A binder at this site has to cover exposed hydrocarbon on helices while satisfying the polar and charged groups beside it, which lose their water when buried. The target is a helix-turn-helix domain-containing protein from Clostridium, possibly a single domain of it, and the binder is an antibody Fv. All structures and binding effects are model predictions, so experiments might show otherwise.

Target sequence: MDEGQVLKTTIHLRQYRELAGLSVYKLSNLTGISRQSIMKIEKGSQPTANMIMKLCIALNVTPNELLGWEEKLNGERRITGGNDN

Starting design: VH: QVHLVQSGSELKKPGASVKVSCKASGYISDLNPIKWVRQAPGQGLEWMGWILQAFGMKAYAQGFTGRFVFSLDTSVDTAFLEISSLKTEDTGIYYCATSQDVDGDDFFDYFWNMDVWGRGTLVTVSS VL: QSVLTQPPSASGTPGQSVNISCSGSSSNIGRRYVYWYQQLPGTAPKLLIYRDNKRPSGVPDRFSGSKSDTSASLAISGLRSEDEADYYCATNPIGIVGMLFGGGTKLTVL

Backbone model:
Amino acid sequence: MDEGQVLKTTIHLRQYRELAGLSVYKLSNLTGISRQSIMKIEKGSQPTANMIMKLCIALNVTPNELLGWEEKLNGERRITGGNDN
Amino acid sequence: QVHLVQSGSELKKPGASVKVSCKASGYISDLNPIKWVRQAPGQGLEWMGWILQAFGMKAYAQGFTGRFVFSLDTSVDTAFLEISSLKTEDTGIYYCATSQDVDGDDFFDYFWNMDVWGRGTLVTVSS
Amino acid sequence: QSVLTQPPSASGTPGQSVNISCSGSSSNIGRRYVYWYQQLPGTAPKLLIYRDNKRPSGVPDRFSGSKSDTSASLAISGLRSEDEADYYCATNPIGIVGMLFGGGTKLTVL
């Protein structure tokens, strides 16, 4: 559960990994990110910028797609900055 | 300006191995992959996969996960494709390709573009 | 199921226009950029269109790309004999690490 209402975003890692047909094990092998870290990120842990880059390359999605920027702007909370494609 | 220079034609027998080189000239970012594409005689383009200097990442398309190995030697700016246990069906032209390093700053436009191609290496496998 | 379907051939006369279609799915063309490659006989492919409708420097504006839903189209206006080539659409769908090519279209200029 979120710790207070600081902006905390669960990214769409699980959604895109499953769409790609990749197990956590296969994604871990492709990215070099530990299986534990991938599982924690899918449960809401915040990835580093390098992890986001690796995940986006491996899943062939943009950071905006992985983060769900459009969904966050339209449905959950206000975010300063640019919009999604 | 980036150029890719590929090694010359190879004539091999089934069961042998071949190593095709793809030397880059000009600056290539470590986030700019070298992509490999095969074209069998009279056939279309077939995606093989890519190798990236950054993060040590590489990926192979389905059908290329066994006897095909991508590698890089960054000391000489050269990517390699090694094919082991050659079969006659491996006959074809093998291209390396990458994106031109341009003024654009959109990583995903840059990453998947293939606007720089080698001239191709013909590998012929026959008894 | 990732397949890009192109007609195997197309033809036109000099000065006319032709469209080459590329049919895909919601998981590829519907969500991802489309690329077009030209391959002249005996040469390596050349990037003609990227990001659905953009031309690299040096590609004439008589080549244009478009897409709608799960289909894409390459339009070539003012056909010239030098346009006789194979044309491939491509995209990088979710779940494939890299590109997916269409089967190619052989364009004949009569």

Binder residues are marked HC (heavy chain) or LC (light chain) and numbered sequentially along each chain; unmarked residues are the target's. Each step modifies the incumbent, the best design so far, and only improvements are carried forward.

## Step 1: HC 58

K to S at HC position 58 leaves predicted affinity about level. Both residues only brush target L30, suggesting that the lysine's charge contributes little. HC M57 loses its packing against T31 without evident cost.

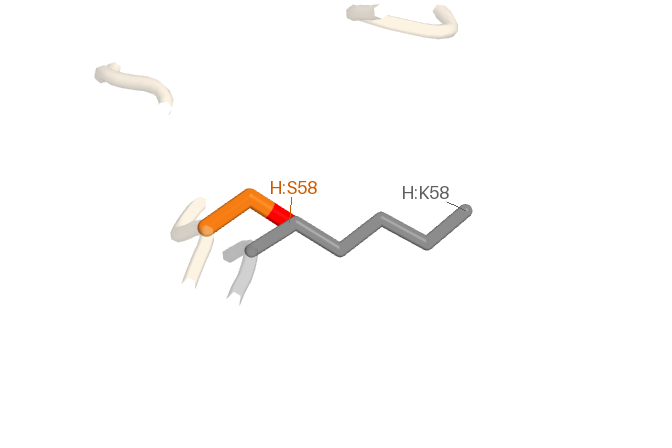
K (gray) to S (orange) at HC position 58, with no target residue (blue where shown) near enough to draw. Dashes in these pictures mark polar contacts in a single prediction; only those that persist from model to model count as bonds in the text.

## Step 2: HC 58

K to I at HC position 58 is predicted to be harmless. Isoleucine also just grazes L30, and HC M57 again leaves T31. A hydrophobic side chain apparently finds little to cover here.

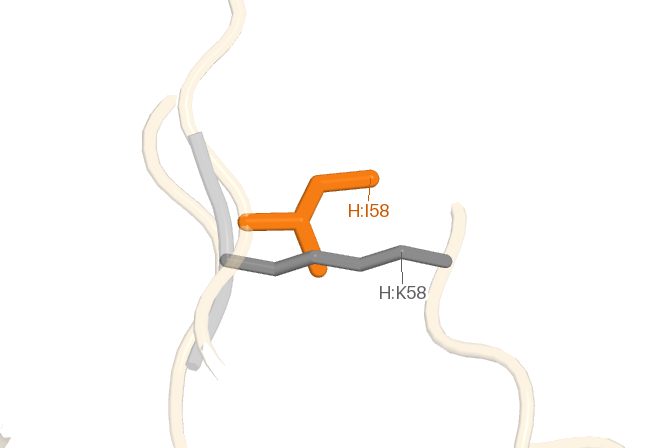
K to I at HC position 58, with no target residue in drawing range.

## Step 3: LC 96

With I to V at LC position 96, predicted affinity is essentially unchanged. A glancing contact with N60 disappears, as does the packing of LC N92 against it. Neither seems to matter much.

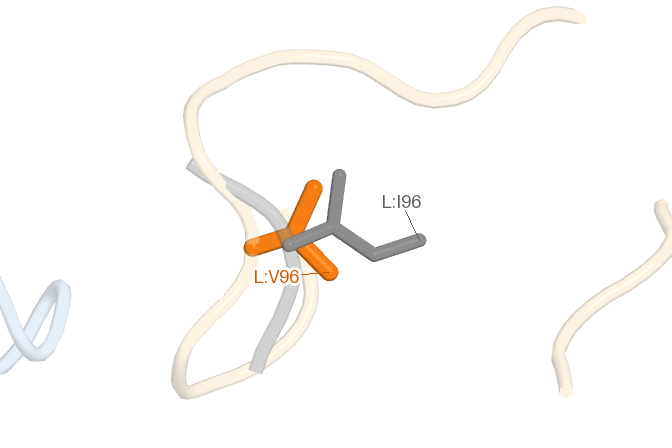
I to V at LC position 96, with no target residue close enough to show.

## Step 4: HC 55

F to N at HC position 55 is predicted to be very harmful. The phenylalanine, in CDR-H2, lies against helix residues N50, M53 and K54. The variant cannot be placed reliably, but a small polar amide is presumably a poor substitute for a broad nonpolar ring.

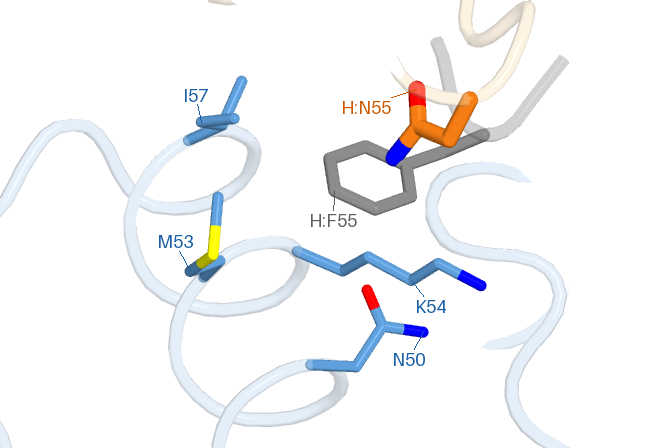
F to N at HC position 55, beside target N50, M53, K54 and I57.

## Step 5: HC 57 and LC 94

Combining M to L at HC position 57 with I to V at LC position 94 decreases predicted affinity sharply. The methionine covers T31, K54 and I57, and the isoleucine meets Y16 and L19. No dependable structure emerges for the variant. Branching at the first site or shortening at the second could spoil the fit.

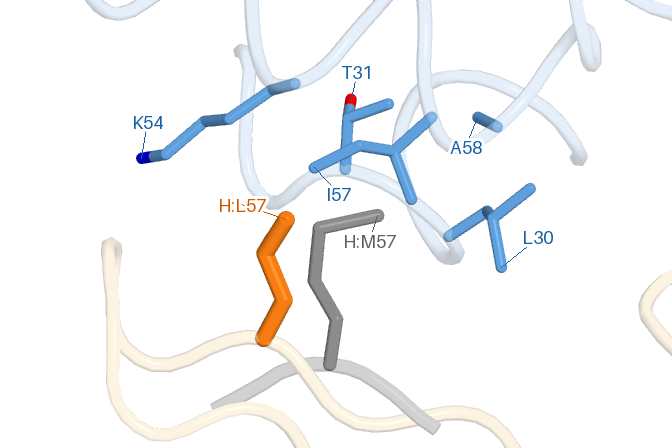
M to L at HC position 57, among target L30, T31, K54, I57 and A58.

## Step 6: HC 31 and 58

L to R at HC position 31 with K to H at HC position 58 is predicted to be harmless. Arginine gives up leucine's faint contact with M53, against which HC F108 now packs, while histidine skims L30 as lysine does. Both positions appear peripheral, and the starting design remains the incumbent.

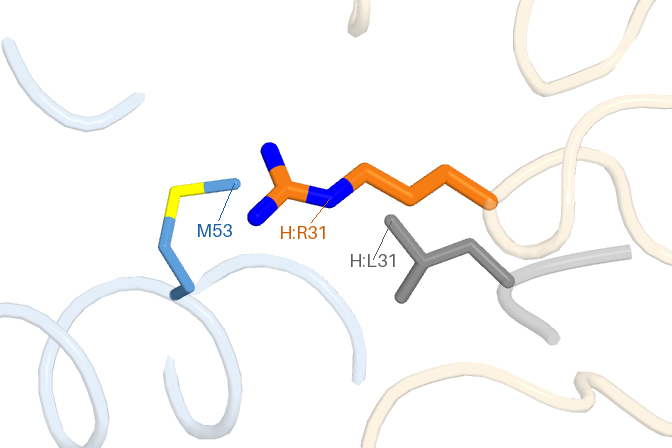
L to R at HC position 31, near target M53.

## Step 7: LC 52 and 96

With D to N at LC position 52 and I to P at LC position 96, the design is predicted to bind more tightly and becomes the incumbent. LC 52 has no lasting target contact in either form. Where isoleucine only grazes N60, proline rests against L22 and L30.

LC G95 gains a backbone-to-backbone hydrogen bond with L59, LC I94 reaches V61 and HC L52 meets I57, although LC N92 stops packing against N60. Proline's ring may hold CDR-L3 in a complementary shape, but the two substitutions are not separated here.

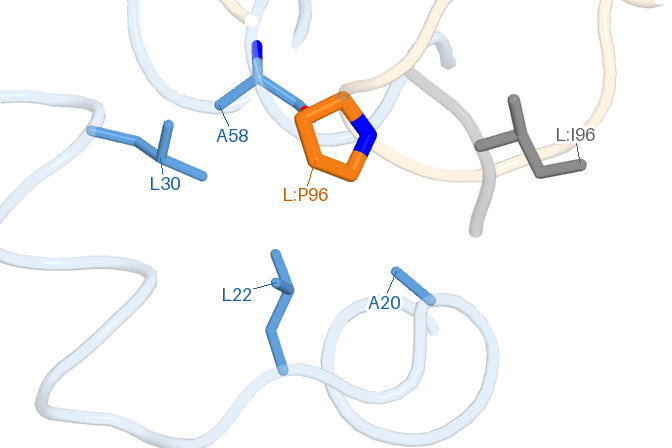
I to P at LC position 96, with the old binder overlaid on the new pose beside target A20, L22, L30 and A58.

## Step 8: LC 92

Predicted affinity increases with N to T at LC position 92, which joins the incumbent. Both residues hydrogen-bond to N60 through their backbone. LC G98 loses its backbone bond to N60 and LC R32 its salt bridge with E65, so the contacts do not explain the gain.

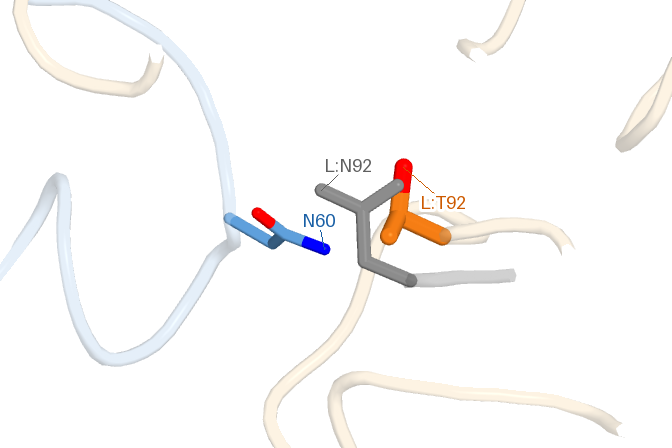
N to T at LC position 92, beside target N60.

## Step 9: LC 92

After T to Y at LC position 92, the design is predicted to bind much more weakly. The backbone bond to N60 gives way to a slight touch, and HC F55 leaves N50, although LC R32 regains E65. The bulky ring probably displaces a loop that accommodates asparagine or threonine.

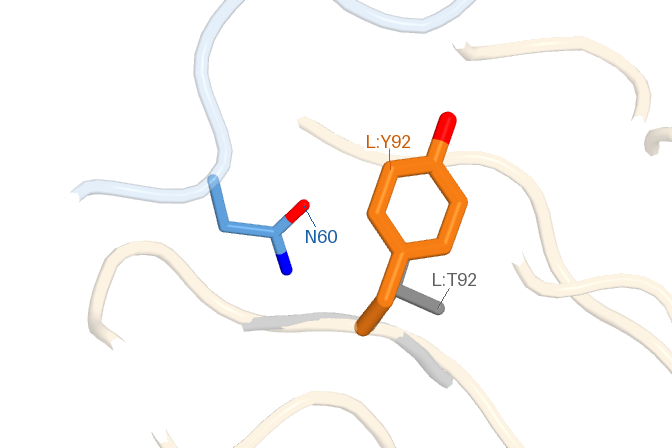
T to Y at LC position 92, next to target N60.

## Step 10: HC 55

F to Y at HC position 55 is predicted to be harmless, and the incumbent keeps phenylalanine. Tyrosine loses N50 but still covers M53, K54 and I57, while HC F107 picks up M53. Given the result with asparagine, the aromatic face seems to be what counts.

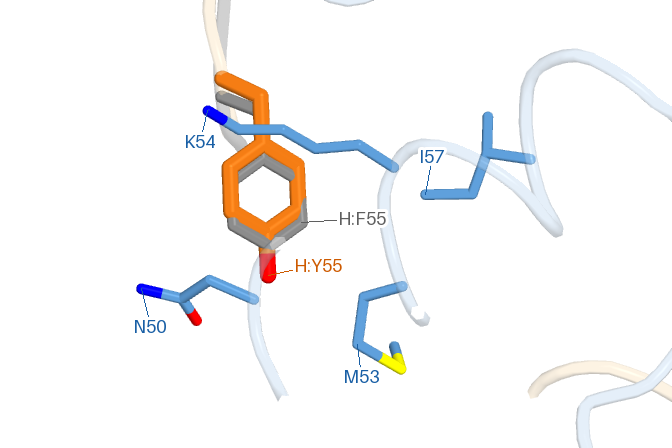
F to Y at HC position 55, with target N50, M53, K54 and I57.

## Step 11: LC 33 and 95

Y to S at LC position 33 with G to L at LC position 95 greatly decreases predicted affinity. LC 33 trades a marginal contact with N83 for one with D84. Leucine packs against A20, G21 and L22, but glycine's bond to L59 is gone. LC T92 and LC P93 lose their backbone bonds to N60, and LC P96 leaves L22. A side chain at LC 95 may pry the loop away, though the serine could share the blame.

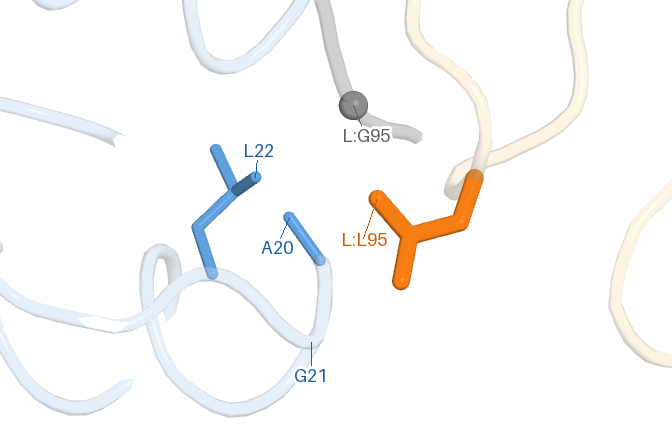
G to L at LC position 95, with the old binder overlaid on the new pose near target A20, G21 and L22.

## Step 12: LC 96

P to V at LC position 96 is predicted to be very harmful. Packing against L22 and L30 is replaced by a faint contact with N60, and the returning salt bridge between LC R32 and E65 does not compensate. Since LC N52 is still present, this points to proline as the source of the gain in step 7.

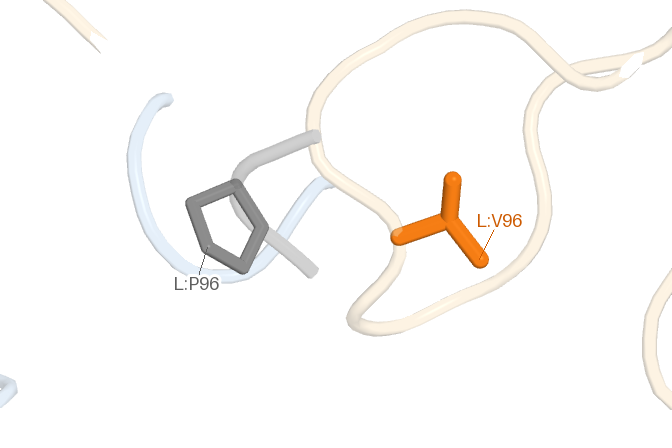
P to V at LC position 96, with the old binder overlaid on the new pose and no target residue in drawing range.

## Step 13: HC 111 and 112

With F to L at HC position 111 and W to T at HC position 112, the design is predicted to bind more weakly. In CDR-H3, leucine packs against I57, which phenylalanine only skims. Threonine, however, loses tryptophan's hydrogen bond and packing with N60, and the backbone bond from LC T92 goes too. Uncovering N60 is the likelier cause, though neither substitution is tested alone.

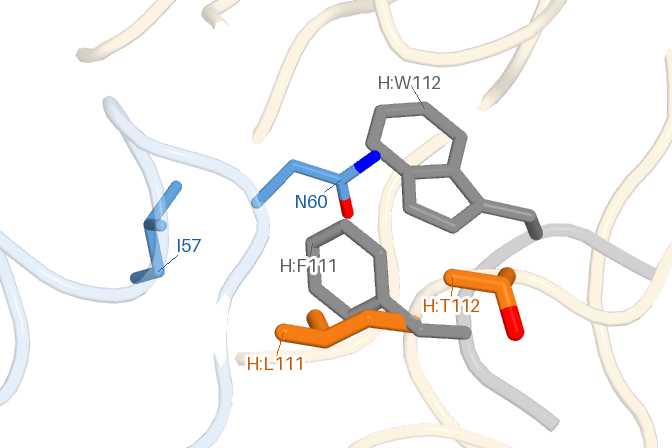
F to L at HC position 111 and W to T at HC position 112, with target I57 and N60.

## Step 14: HC 31 and LC 32

L to I at HC position 31 with R to T at LC position 32 decreases predicted affinity. HC 31 loses only a slight touch on I57, whereas threonine forfeits arginine's hydrogen bond to the N60 backbone and its packing against G81. Elsewhere, LC R31 pairs with E65 and LC P96 reaches A58, but HC F55 leaves N50 and HC M57 leaves T31. Because HC 31 tolerates change in step 6, threonine's short reach is the more plausible cause.

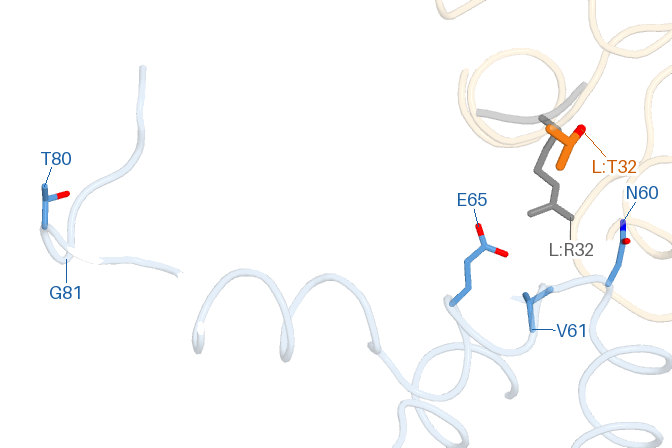
R to T at LC position 32, with target N60, V61, E65, T80 and G81.

## Step 15: HC 55 and LC 31

F to V at HC position 55 with R to M at LC position 31 is predicted to be harmful. Methionine replaces arginine's tenuous contacts with packing against I79 and a backbone bond to G81. Valine, however, loses N50 and scarcely reaches M53, K54 and I57, while HC L52 also leaves I57. Losing the ring probably outweighs the gains.

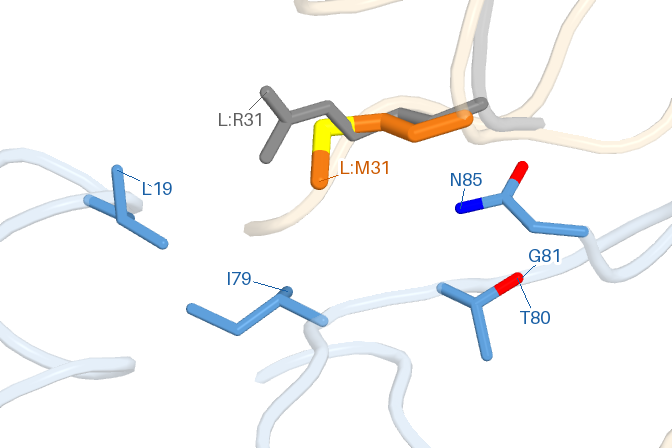
R to M at LC position 31, with target L19, I79, T80, G81 and N85.

## Step 16: LC 93

P to E at LC position 93 is predicted to be helpful and is kept. The backbone bond to N60 persists, and the carboxylate has no evident target partner. LC T92 now bonds to N60 through its side chain instead of its backbone, LC R32 regains E65, HC M57 shifts from T31 to L30, and HC F55 leaves N50. Removing this proline may let the loop settle more favorably.

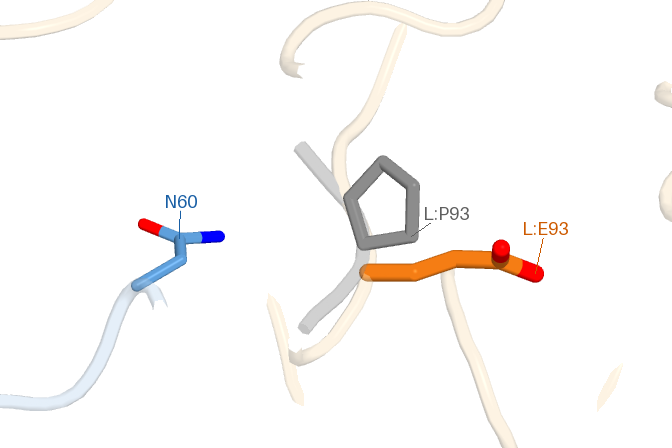
P to E at LC position 93, beside target N60.

## What the site favors

The best design, predicted to bind much more tightly than the start, comes from step 16. Its substitutions are all in LC: D to N at position 52, N to T at 92, P to E at 93 and I to P at 96.

Final design: VH: QVHLVQSGSELKKPGASVKVSCKASGYISDLNPIKWVRQAPGQGLEWMGWILQAFGMKAYAQGFTGRFVFSLDTSVDTAFLEISSLKTEDTGIYYCATSQDVDGDDFFDYFWNMDVWGRGTLVTVSS VL: QSVLTQPPSASGTPGQSVNISCSGSSSNIGRRYVYWYQQLPGTAPKLLIYRNNKRPSGVPDRFSGSKSDTSASLAISGLRSEDEADYYCATTEIGPVGMLFGGGTKLTVL

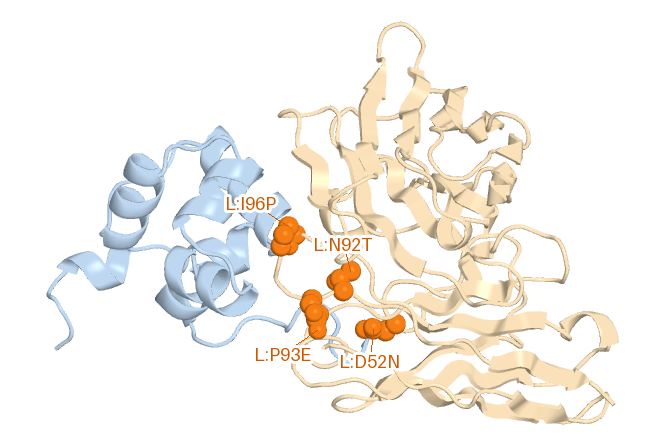
The final complex, with the target pale blue, the binder pale orange and the substituted side chains as orange spheres.

The predictions favor broad nonpolar cover for the helix bearing M53 and I57. An aromatic ring suits HC 55, alongside HC W50, L52, M57, F107, F108 and F111. Target N60 is the polar center, hydrogen-bonded by HC W112, LC R32, a compact threonine at LC 92 and the backbone of LC 93, where glutamate outperforms proline. Next to these, LC I94 covers Y16 and L19, glycine at LC 95 bonds to L59, and proline at LC 96 meets L22 and L30.

The predictions disfavor small side chains at HC 55, a bulky ring at LC 92 and loss of proline at LC 96. Paired substitutions also caution against shortening HC W112 or LC R32, enlarging LC G95, or altering HC M57 and LC I94 together. HC 58 appears free to vary, and new packing at the rim seems a poor trade for the hydrogen bonds to L59 and N60.